Researcher: The surface our nanobody covers is a mostly helical face of a Rhodococcus PH domain-containing protein, where a hydrophobic patch is bordered by charged side chains.

The target is: MRLVTADDNFPLAGDADHEQASVWVEMLDREIDEVSAAIEKTEQKALAEHRVGAVDRARRFDAEVERLGAQLRELHRMRRNLTDRFS

The starting binder is: EVQLVESGGGLVQPGGSLTLSCAASGFTVSDAIMAWYRQAPGKKRELVAFILLRNRTSYMDSVKGRFTISRDNAKNSVYLQMNSLRAEDTAVYYCAAYIPSLNIDSWGQGTLVTVSS

Predicted starting complex, target first:
Amino acid sequence: MRLVTADDNFPLAGDADHEQASVWVEMLDREIDEVSAAIEKTEQKALAEHRVGAVDRARRFDAEVERLGAQLRELHRMRRNLTDRFS
Amino acid sequence: EVQLVESGGGLVQPGGSLTLSCAASGFTVSDAIMAWYRQAPGKKRELVAFILLRNRTSYMDSVKGRFTISRDNAKNSVYLQMNSLRAEDTAVYYCAAYIPSLNIDSWGQGTLVTVSS
């Protein structure tokens, strides 16, 4: 498999790989913040539904929190892989 | 061999619409971060939009509400739907990918979009 780098199709030299990795990390950091905020908001909804005995609605929110948590772990894994390029 | 091939660029009037396509080979687009960048003459390349592994999307402020990034896993392709085009959207548009399984970046050759009367 031939690896295609930015240098083959861009005027930027090898420093572009480090700059581009930083751009990917910035994208991930914004998404991490958004997913983290969504988790907190959804946890608050689950708590409110539990307080009023709305078990089925509360369980839906609990399941959504679990789904968001999986997304968050995946984002952190990608971020770690990108930052490891700098080491 | 990892490749990205853009298509769909052209000349369009202000207010018009255009769809850019990015066909990927050598990896599965659903396993990657896919992004569109653009570079206008004499300017630095700038991020336009991106789509993450689970279809989470984000856009630069100046294109929000006008541009939509999407993915078609059956065609292993990513699209940029551009509506309400303006002269300042004139640029060469590049498809880019971060492929986590290989920990590499990939770039296409670019497709020119010209928005002019």

Modeller: The structures and binding effects we discuss are inferred by computation, not observed. Numbering runs sequentially along each chain, without an antibody scheme. Each trial makes replacements in the best binder so far, the incumbent.

Researcher: How does the variant with arginine 54 to tyrosine and arginine 56 to phenylalanine compare with the start?

Modeller: It is predicted to outperform the start by far, and becomes the incumbent. These CDR2 arginines give up salt bridges to target Glu74, Glu31 and Glu34. Tyr54 instead lies against target Glu31, Gln71 and Leu75, while Phe56 rests on Glu31 and Glu34. The binder shifts, losing its framework contacts with target Phe10, and its backbone at 53 and 54 hydrogen-bonds to Glu31. Aromatic packing may be worth more than exposed salt bridges here, though neither replacement can be credited alone.

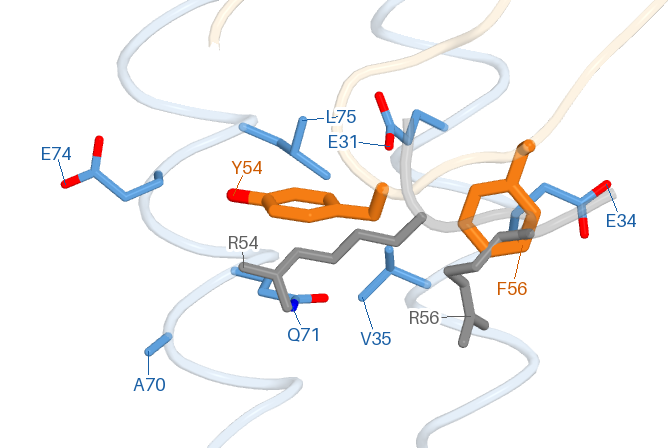
Arginine 54 to tyrosine and arginine 56 to phenylalanine, with old side chains gray, new ones orange, and target residues including Glu31, Glu34 and Leu75 blue. Each close-up shows one of several predicted models, with close polar atoms joined by dashes; the text counts only contacts that most of the models share.

Researcher: Would ordering isoleucine 33 to phenylalanine with phenylalanine 56 to arginine give me a better binder?

Modeller: No, a far worse one is predicted. In CDR1, Phe33 meets the same target residues as isoleucine, Trp24, Met27 and Leu28, but the pose moves. Arg56 forms a salt bridge with target Glu34 and leaves Glu31. Extra bulk at 33, the returning arginine, or both could be responsible.

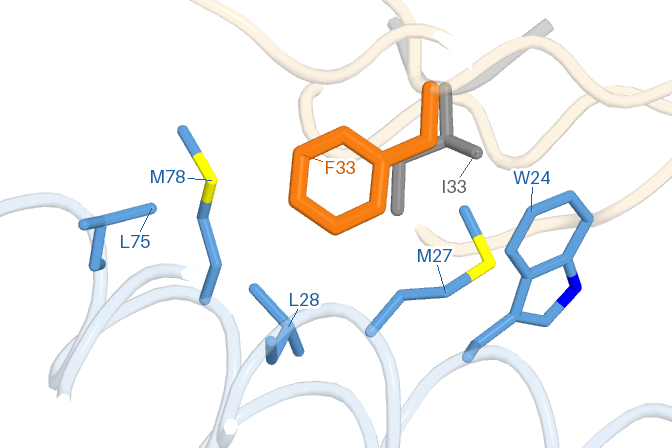
Isoleucine 33 to phenylalanine, beside target Trp24, Met27 and Leu28.

Researcher: Does serine 58 to glycine with alanine 96 to arginine strengthen, weaken or preserve binding?

Modeller: It weakens it greatly, by this estimate, and the binder cannot be placed reliably. In the incumbent, Ser58 only grazes target Arg30, while Ala96 in CDR3 sits against target Trp24. A long, charged side chain probably cannot fit where that methyl group does.

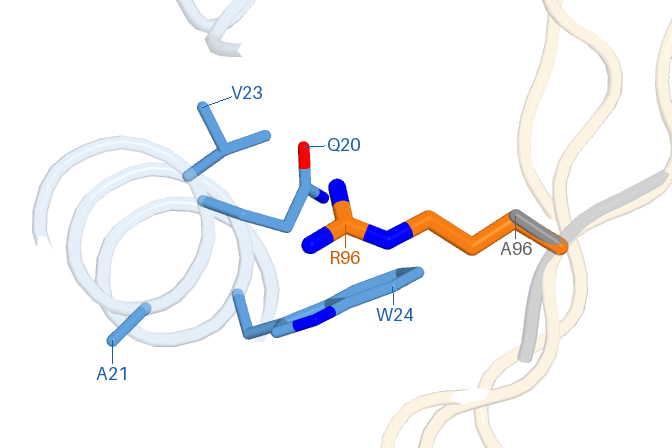
Alanine 96 to arginine, overlaid on the incumbent's pose near target Gln20 and Trp24.

Researcher: Does leucine 52 to tyrosine with phenylalanine 56 to arginine reduce binding?

Modeller: Yes, predicted binding falls sharply. Tyr52 trades leucine's contact with target Met27 for a hydrogen bond to Gln71, and Arg56 pairs with target Glu31. The binder shifts and gains some packing elsewhere, but its backbone hydrogen bonds to Glu31 disappear, which may be the greater cost.

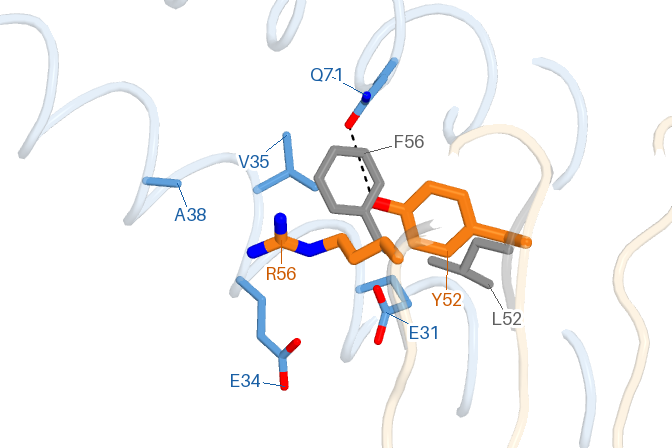
Leucine 52 to tyrosine and phenylalanine 56 to arginine, near target Glu31, Val35 and Gln71.

Researcher: What happens to binding with leucine 53 to serine and asparagine 55 to glycine?

Modeller: It likely drops a long way. Leu53 touches target Met78 and bonds through its backbone to Glu31, whereas Ser53 hydrogen-bonds to target Glu74 in a different pose. Gly55 loses asparagine's faint contact with Glu31. Less hydrophobic surface and a floppier loop could both unseat CDR2.

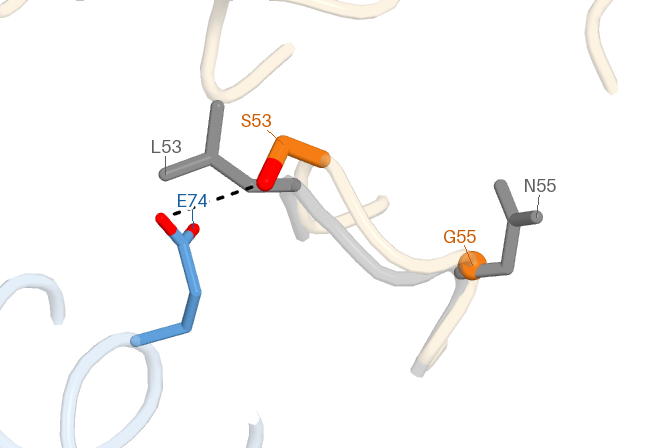
Leucine 53 to serine and asparagine 55 to glycine, with target Glu74.

Researcher: How does leucine 52 to isoleucine with tyrosine 59 to phenylalanine compare with the incumbent?

Modeller: Its predicted affinity falls short. Ile52 keeps target Met27 and Glu31 and adds Leu28, but the pose shifts, parting binder Ile33 from Met27 and breaking binder Leu53's backbone bond to Glu31. Neither residue at 59 steadily touches the target, so I suspect isoleucine's branching near the backbone.

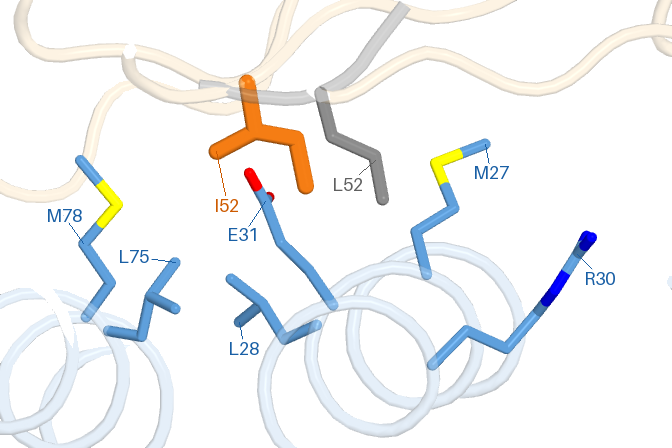
Leucine 52 to isoleucine, against target Met27, Leu28 and Glu31.

Researcher: Would leucine 53 to isoleucine with serine 58 to aspartate give me a better binder?

Modeller: Yes, a better one is predicted, and both replacements carry forward. Ile53 retains leucine's contacts with target Glu31 and Met78 as the pose adjusts. Where serine hardly reaches target Arg30, Asp58 rests against it and forms a salt bridge. That charge pairing is the likelier explanation, although it is not tested alone.

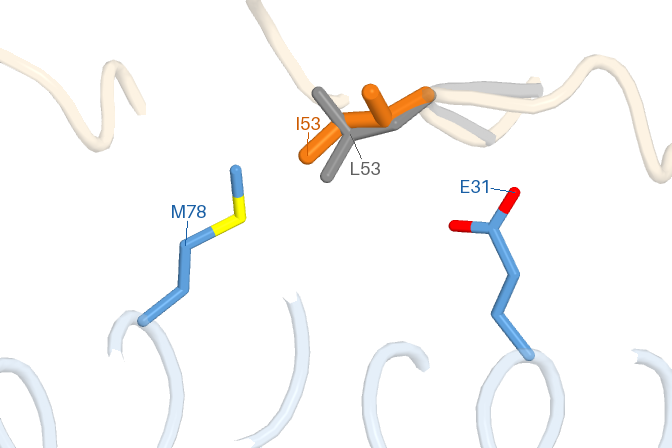
Leucine 53 to isoleucine, with target Glu31 and Met78.

Researcher: What is your best estimate for asparagine 55 to histidine with asparagine 103 to glutamate?

Modeller: Binding weakens, by this estimate. Position 55 still just brushes target Glu31. In CDR3, Asn103 hydrogen-bonds to the backbone of target Asn81 and lies against Asn81 and Arg85, whereas Glu103 offers only a backbone bond to Arg85. The pose shifts, and binder Asp105 loses its salt bridge to Arg85. Glutamate may fit this spot less well.

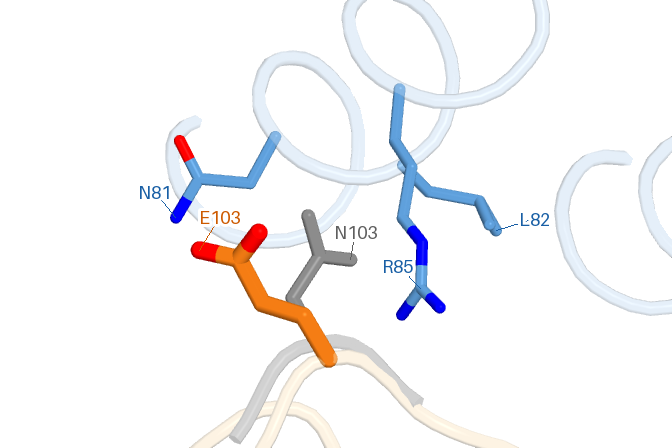
Asparagine 103 to glutamate, near target Asn81, Leu82 and Arg85.

Researcher: Does isoleucine 33 to tryptophan with tyrosine 98 to isoleucine reduce binding?

Modeller: Yes, severely in the prediction, which yields no dependable complex. Both original residues touch target Trp24, with Ile33 also reaching Met27 and Leu28, and Tyr98 reaching Leu82. Enlarging one while shrinking the other plausibly spoils the fit around Trp24.

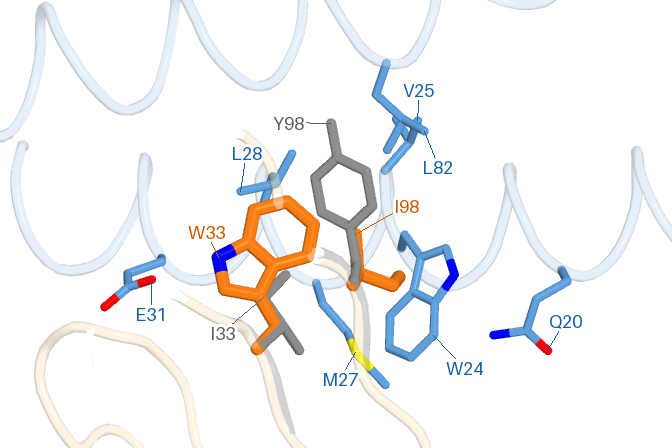
Isoleucine 33 to tryptophan and tyrosine 98 to isoleucine, overlaid on the incumbent's pose near target Trp24, Leu28 and Leu82.

Researcher: What happens with phenylalanine 50 to threonine and asparagine 55 to serine?

Modeller: Binding likely stays put, so the incumbent stands. Thr50 touches target Met27 as phenylalanine does, and Ser55 remains at the fringe of target Glu31. Binder Phe56 loses contact with target Arg30 at no evident cost. Position 50 apparently does not need a ring.

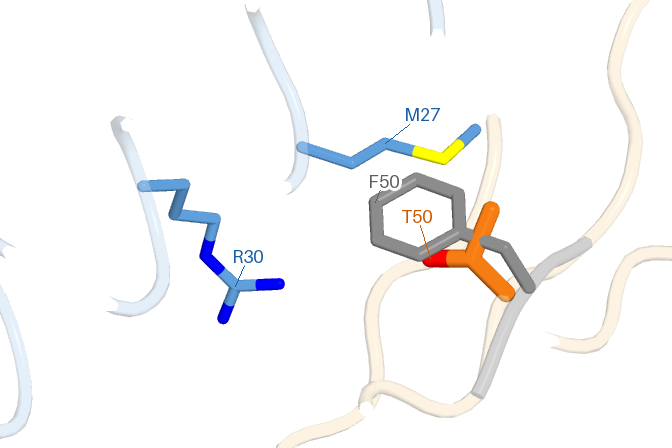
Phenylalanine 50 to threonine, beside target Met27 and Arg30.

Researcher: How does isoleucine 33 to tyrosine with tyrosine 54 to asparagine compare in affinity?

Modeller: It is predicted to fall far short of the incumbent. Tyr33 adds a hydrogen bond to target Glu31, and Asn54 adds one to Glu34 but leaves Gln71 and Leu75. As the pose moves, binder Ile53 loses its hold on target Glu31 and Met78, and binder Asp58 loses its salt bridge. The new polar contacts seem poor compensation.

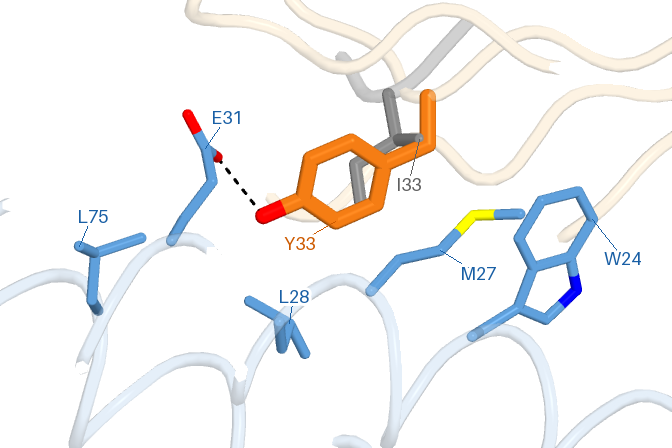
Isoleucine 33 to tyrosine, among target Trp24, Met27, Leu28 and Glu31.

Researcher: Would ordering alanine 35 to methionine with aspartate 105 to glutamate improve on what I have?

Modeller: No, expect a much worse binder. Met35 reaches beyond target Trp24 to Met27. Asp105 hydrogen-bonds to Trp24 and pairs with target Arg85, but Glu105 merely skims Trp24. Binder Ala96 and Asn103 also come away from target Trp24 and Asn81, respectively. Since charge is unchanged, added length at either position is the probable trouble.

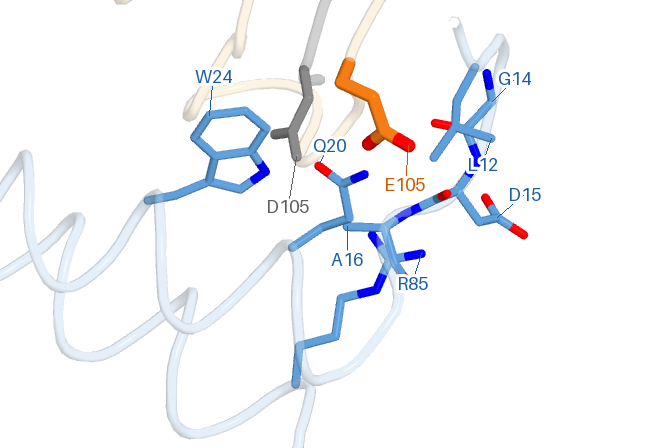
Aspartate 105 to glutamate, near target Gln20, Trp24 and Arg85.

Researcher: Does asparagine 55 to histidine with phenylalanine 56 to histidine strengthen, weaken or preserve binding?

Modeller: It preserves it, by this estimate, and the incumbent stays. His55 remains peripheral. His56 keeps phenylalanine's contact with target Glu34 and exchanges packing against Arg30 for a hydrogen bond to Glu31. Because His55 is tolerated here, Glu103 looks the likelier cause of the earlier decline.

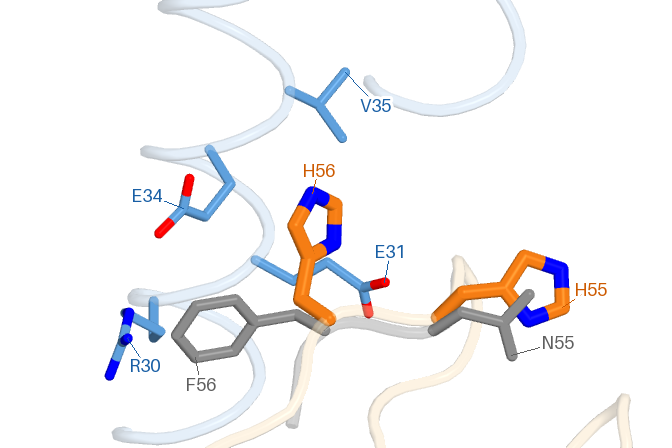
Asparagine 55 to histidine and phenylalanine 56 to histidine, near target Arg30, Glu31 and Glu34.

Researcher: Does tyrosine 54 to phenylalanine with isoleucine 104 to threonine reduce binding?

Modeller: No, predicted binding holds, though neither replacement is kept. Phe54 reproduces tyrosine's contacts with target Glu31, Gln71 and Leu75, suggesting that the hydroxyl is dispensable. Position 104 scarcely meets target Arg85 either way. Binder Asp105 loses its salt bridge to Arg85, so that pairing alone seems not to be decisive.

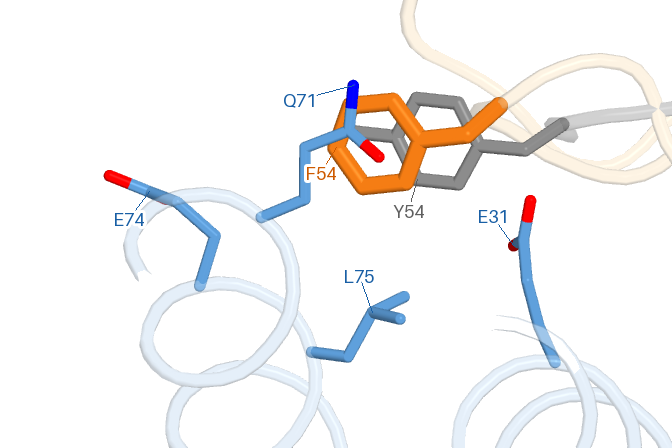
Tyrosine 54 to phenylalanine, against target Glu31, Gln71 and Leu75.

Researcher: What happens with aspartate 105 to tyrosine and serine 106 to aspartate?

Modeller: Binding likely goes down steeply, and no trustworthy arrangement emerges. Ser106 has no stable target contact to lose, which points toward 105. A bulky ring there removes the compact carboxylate that accepts a hydrogen bond from target Trp24.

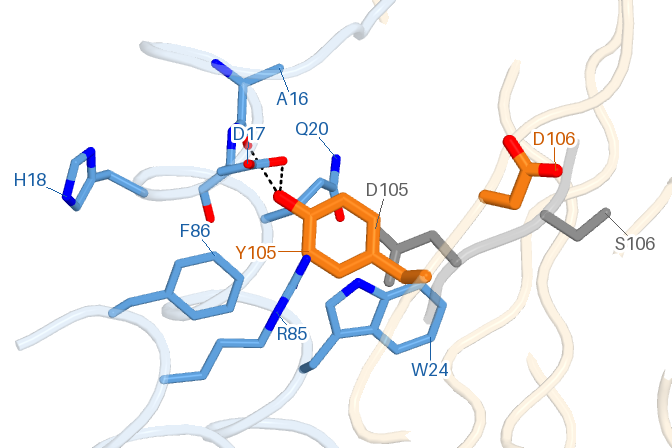
Aspartate 105 to tyrosine and serine 106 to aspartate, near target Gln20, Trp24 and Arg85.

Researcher: How does tyrosine 54 to glutamine with tyrosine 98 to glutamate measure up to the incumbent?

Modeller: It falls far below in predicted affinity, with its placement uncertain. The binder gives up one ring against target Gln71 and Leu75 and another against Trp24 and Leu82. Flexible polar side chains presumably cover those surfaces poorly.

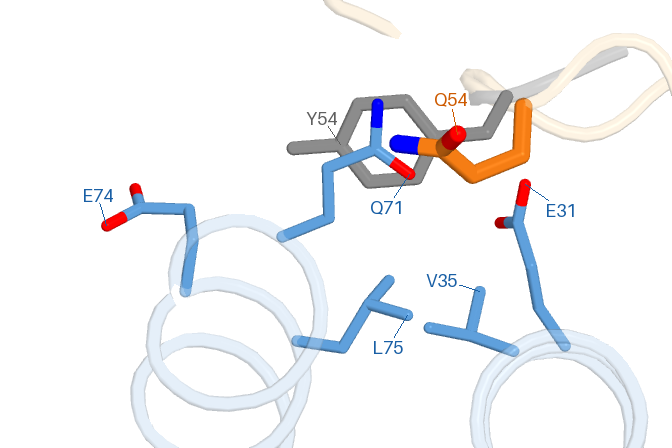
Tyrosine 54 to glutamine, overlaid on the incumbent's pose near target Glu31, Gln71 and Leu75.

Researcher: Would isoleucine 53 to valine with tyrosine 98 to serine give me a better binder?

Modeller: No, the prediction is a far worse one, without a settled binding mode. Valine shortens the side chain facing target Met78, and serine removes the ring covering target Trp24 and Leu82. Each variant lacking Tyr98 behaves this way, which implicates that ring, although another replacement always accompanies its loss.

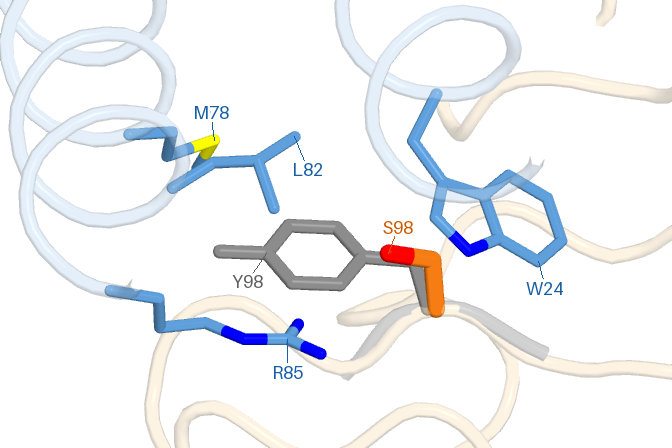
Tyrosine 98 to serine, overlaid on the incumbent's pose near target Trp24, Met78 and Leu82.

Researcher: What is your estimate for phenylalanine 56 to serine with isoleucine 104 to lysine?

Modeller: Binding strengthens, by this estimate, making this the incumbent. Ser56 hydrogen-bonds to target Glu34 in place of the ring's packing against Arg30 and Glu34, and binder Phe50 and Leu52 now reach Arg30. A small polar residue may let its neighbours settle closer. Lys104, like isoleucine, only grazes target Arg85, so contacts do not explain any contribution it makes.

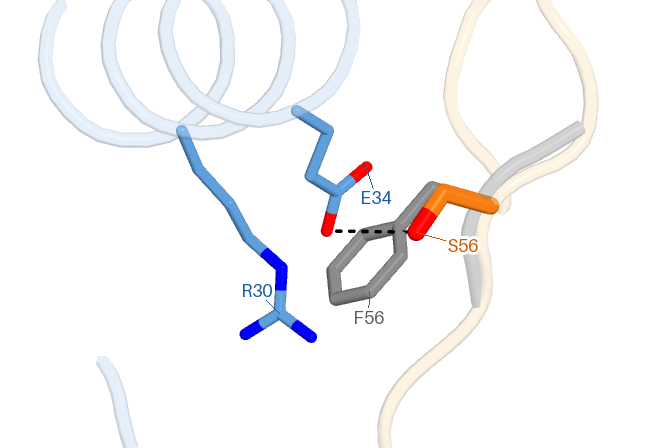
Phenylalanine 56 to serine, with target Arg30 and Glu34.

Researcher: Does isoleucine 53 to tyrosine with alanine 96 to tryptophan reduce binding?

Modeller: Yes, the computed loss is large, and the binder sits differently. Tyr53 keeps the backbone bond to target Glu31 but moves from Met78 to Gln71 and Leu75. Trp96 loses alanine's contact with target Trp24 and only brushes Asn9. As with arginine, position 96 seems to lack room for a large side chain.

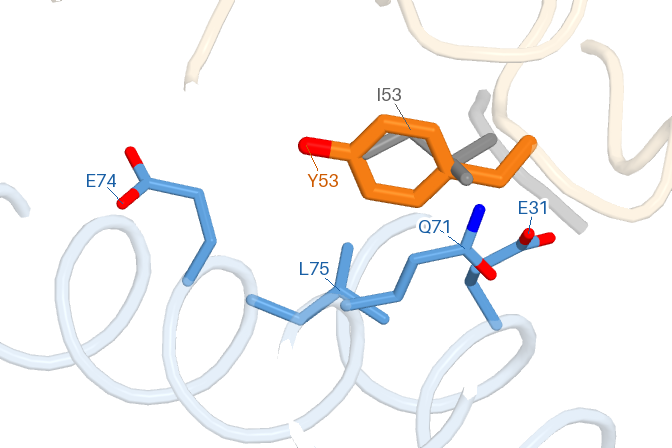
Isoleucine 53 to tyrosine, near target Glu31, Gln71 and Leu75.

Researcher: Which design ranks best overall?

Modeller: The one carrying leucine 53 to isoleucine, arginine 54 to tyrosine, arginine 56 to serine, serine 58 to aspartate and isoleucine 104 to lysine. Its predicted binding is far better than the start's, and its interface is modelled with confidence.

Its sequence is: EVQLVESGGGLVQPGGSLTLSCAASGFTVSDAIMAWYRQAPGKKRELVAFILIYNSTDYMDSVKGRFTISRDNAKNSVYLQMNSLRAEDTAVYYCAAYIPSLNKDSWGQGTLVTVSS

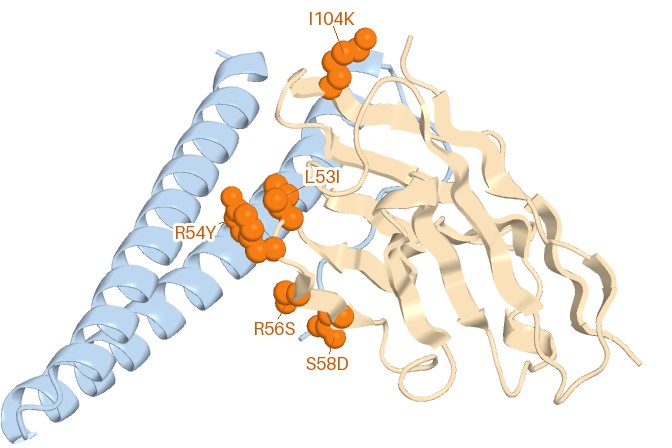
The whole final complex, with the target pale blue, the binder pale orange, and side chains that differ from the start as orange spheres.

Researcher: What does this target want from a binder?

Modeller: The predictions favor a close fit around target Trp24, Met27 and Leu28, though paired replacements make each position's role an inference. On the binder, that means isoleucine at 33, small alanines at 35 and 96, tyrosine's ring at 98, and short hydrogen-bonding side chains at Asn103 and Asp105.

In CDR2, they favor leucine at 52, leucine or isoleucine at 53 against target Met78, and an aromatic ring at 54 against target Gln71 and Leu75, with the loop's backbone bonded to Glu31. Serine at 56 suits target Glu34, and aspartate at 58 complements target Arg30. Binder positions 50, 55 and 104 allow some variety.

They disfavor added bulk at binder positions 33, 35, 96 and 105, rings at 52 or 53, arginine at 56, and removing the ring at 54 or 98. Above all, they favor keeping existing packing and backbone bonds over gaining a hydrogen bond that displaces them.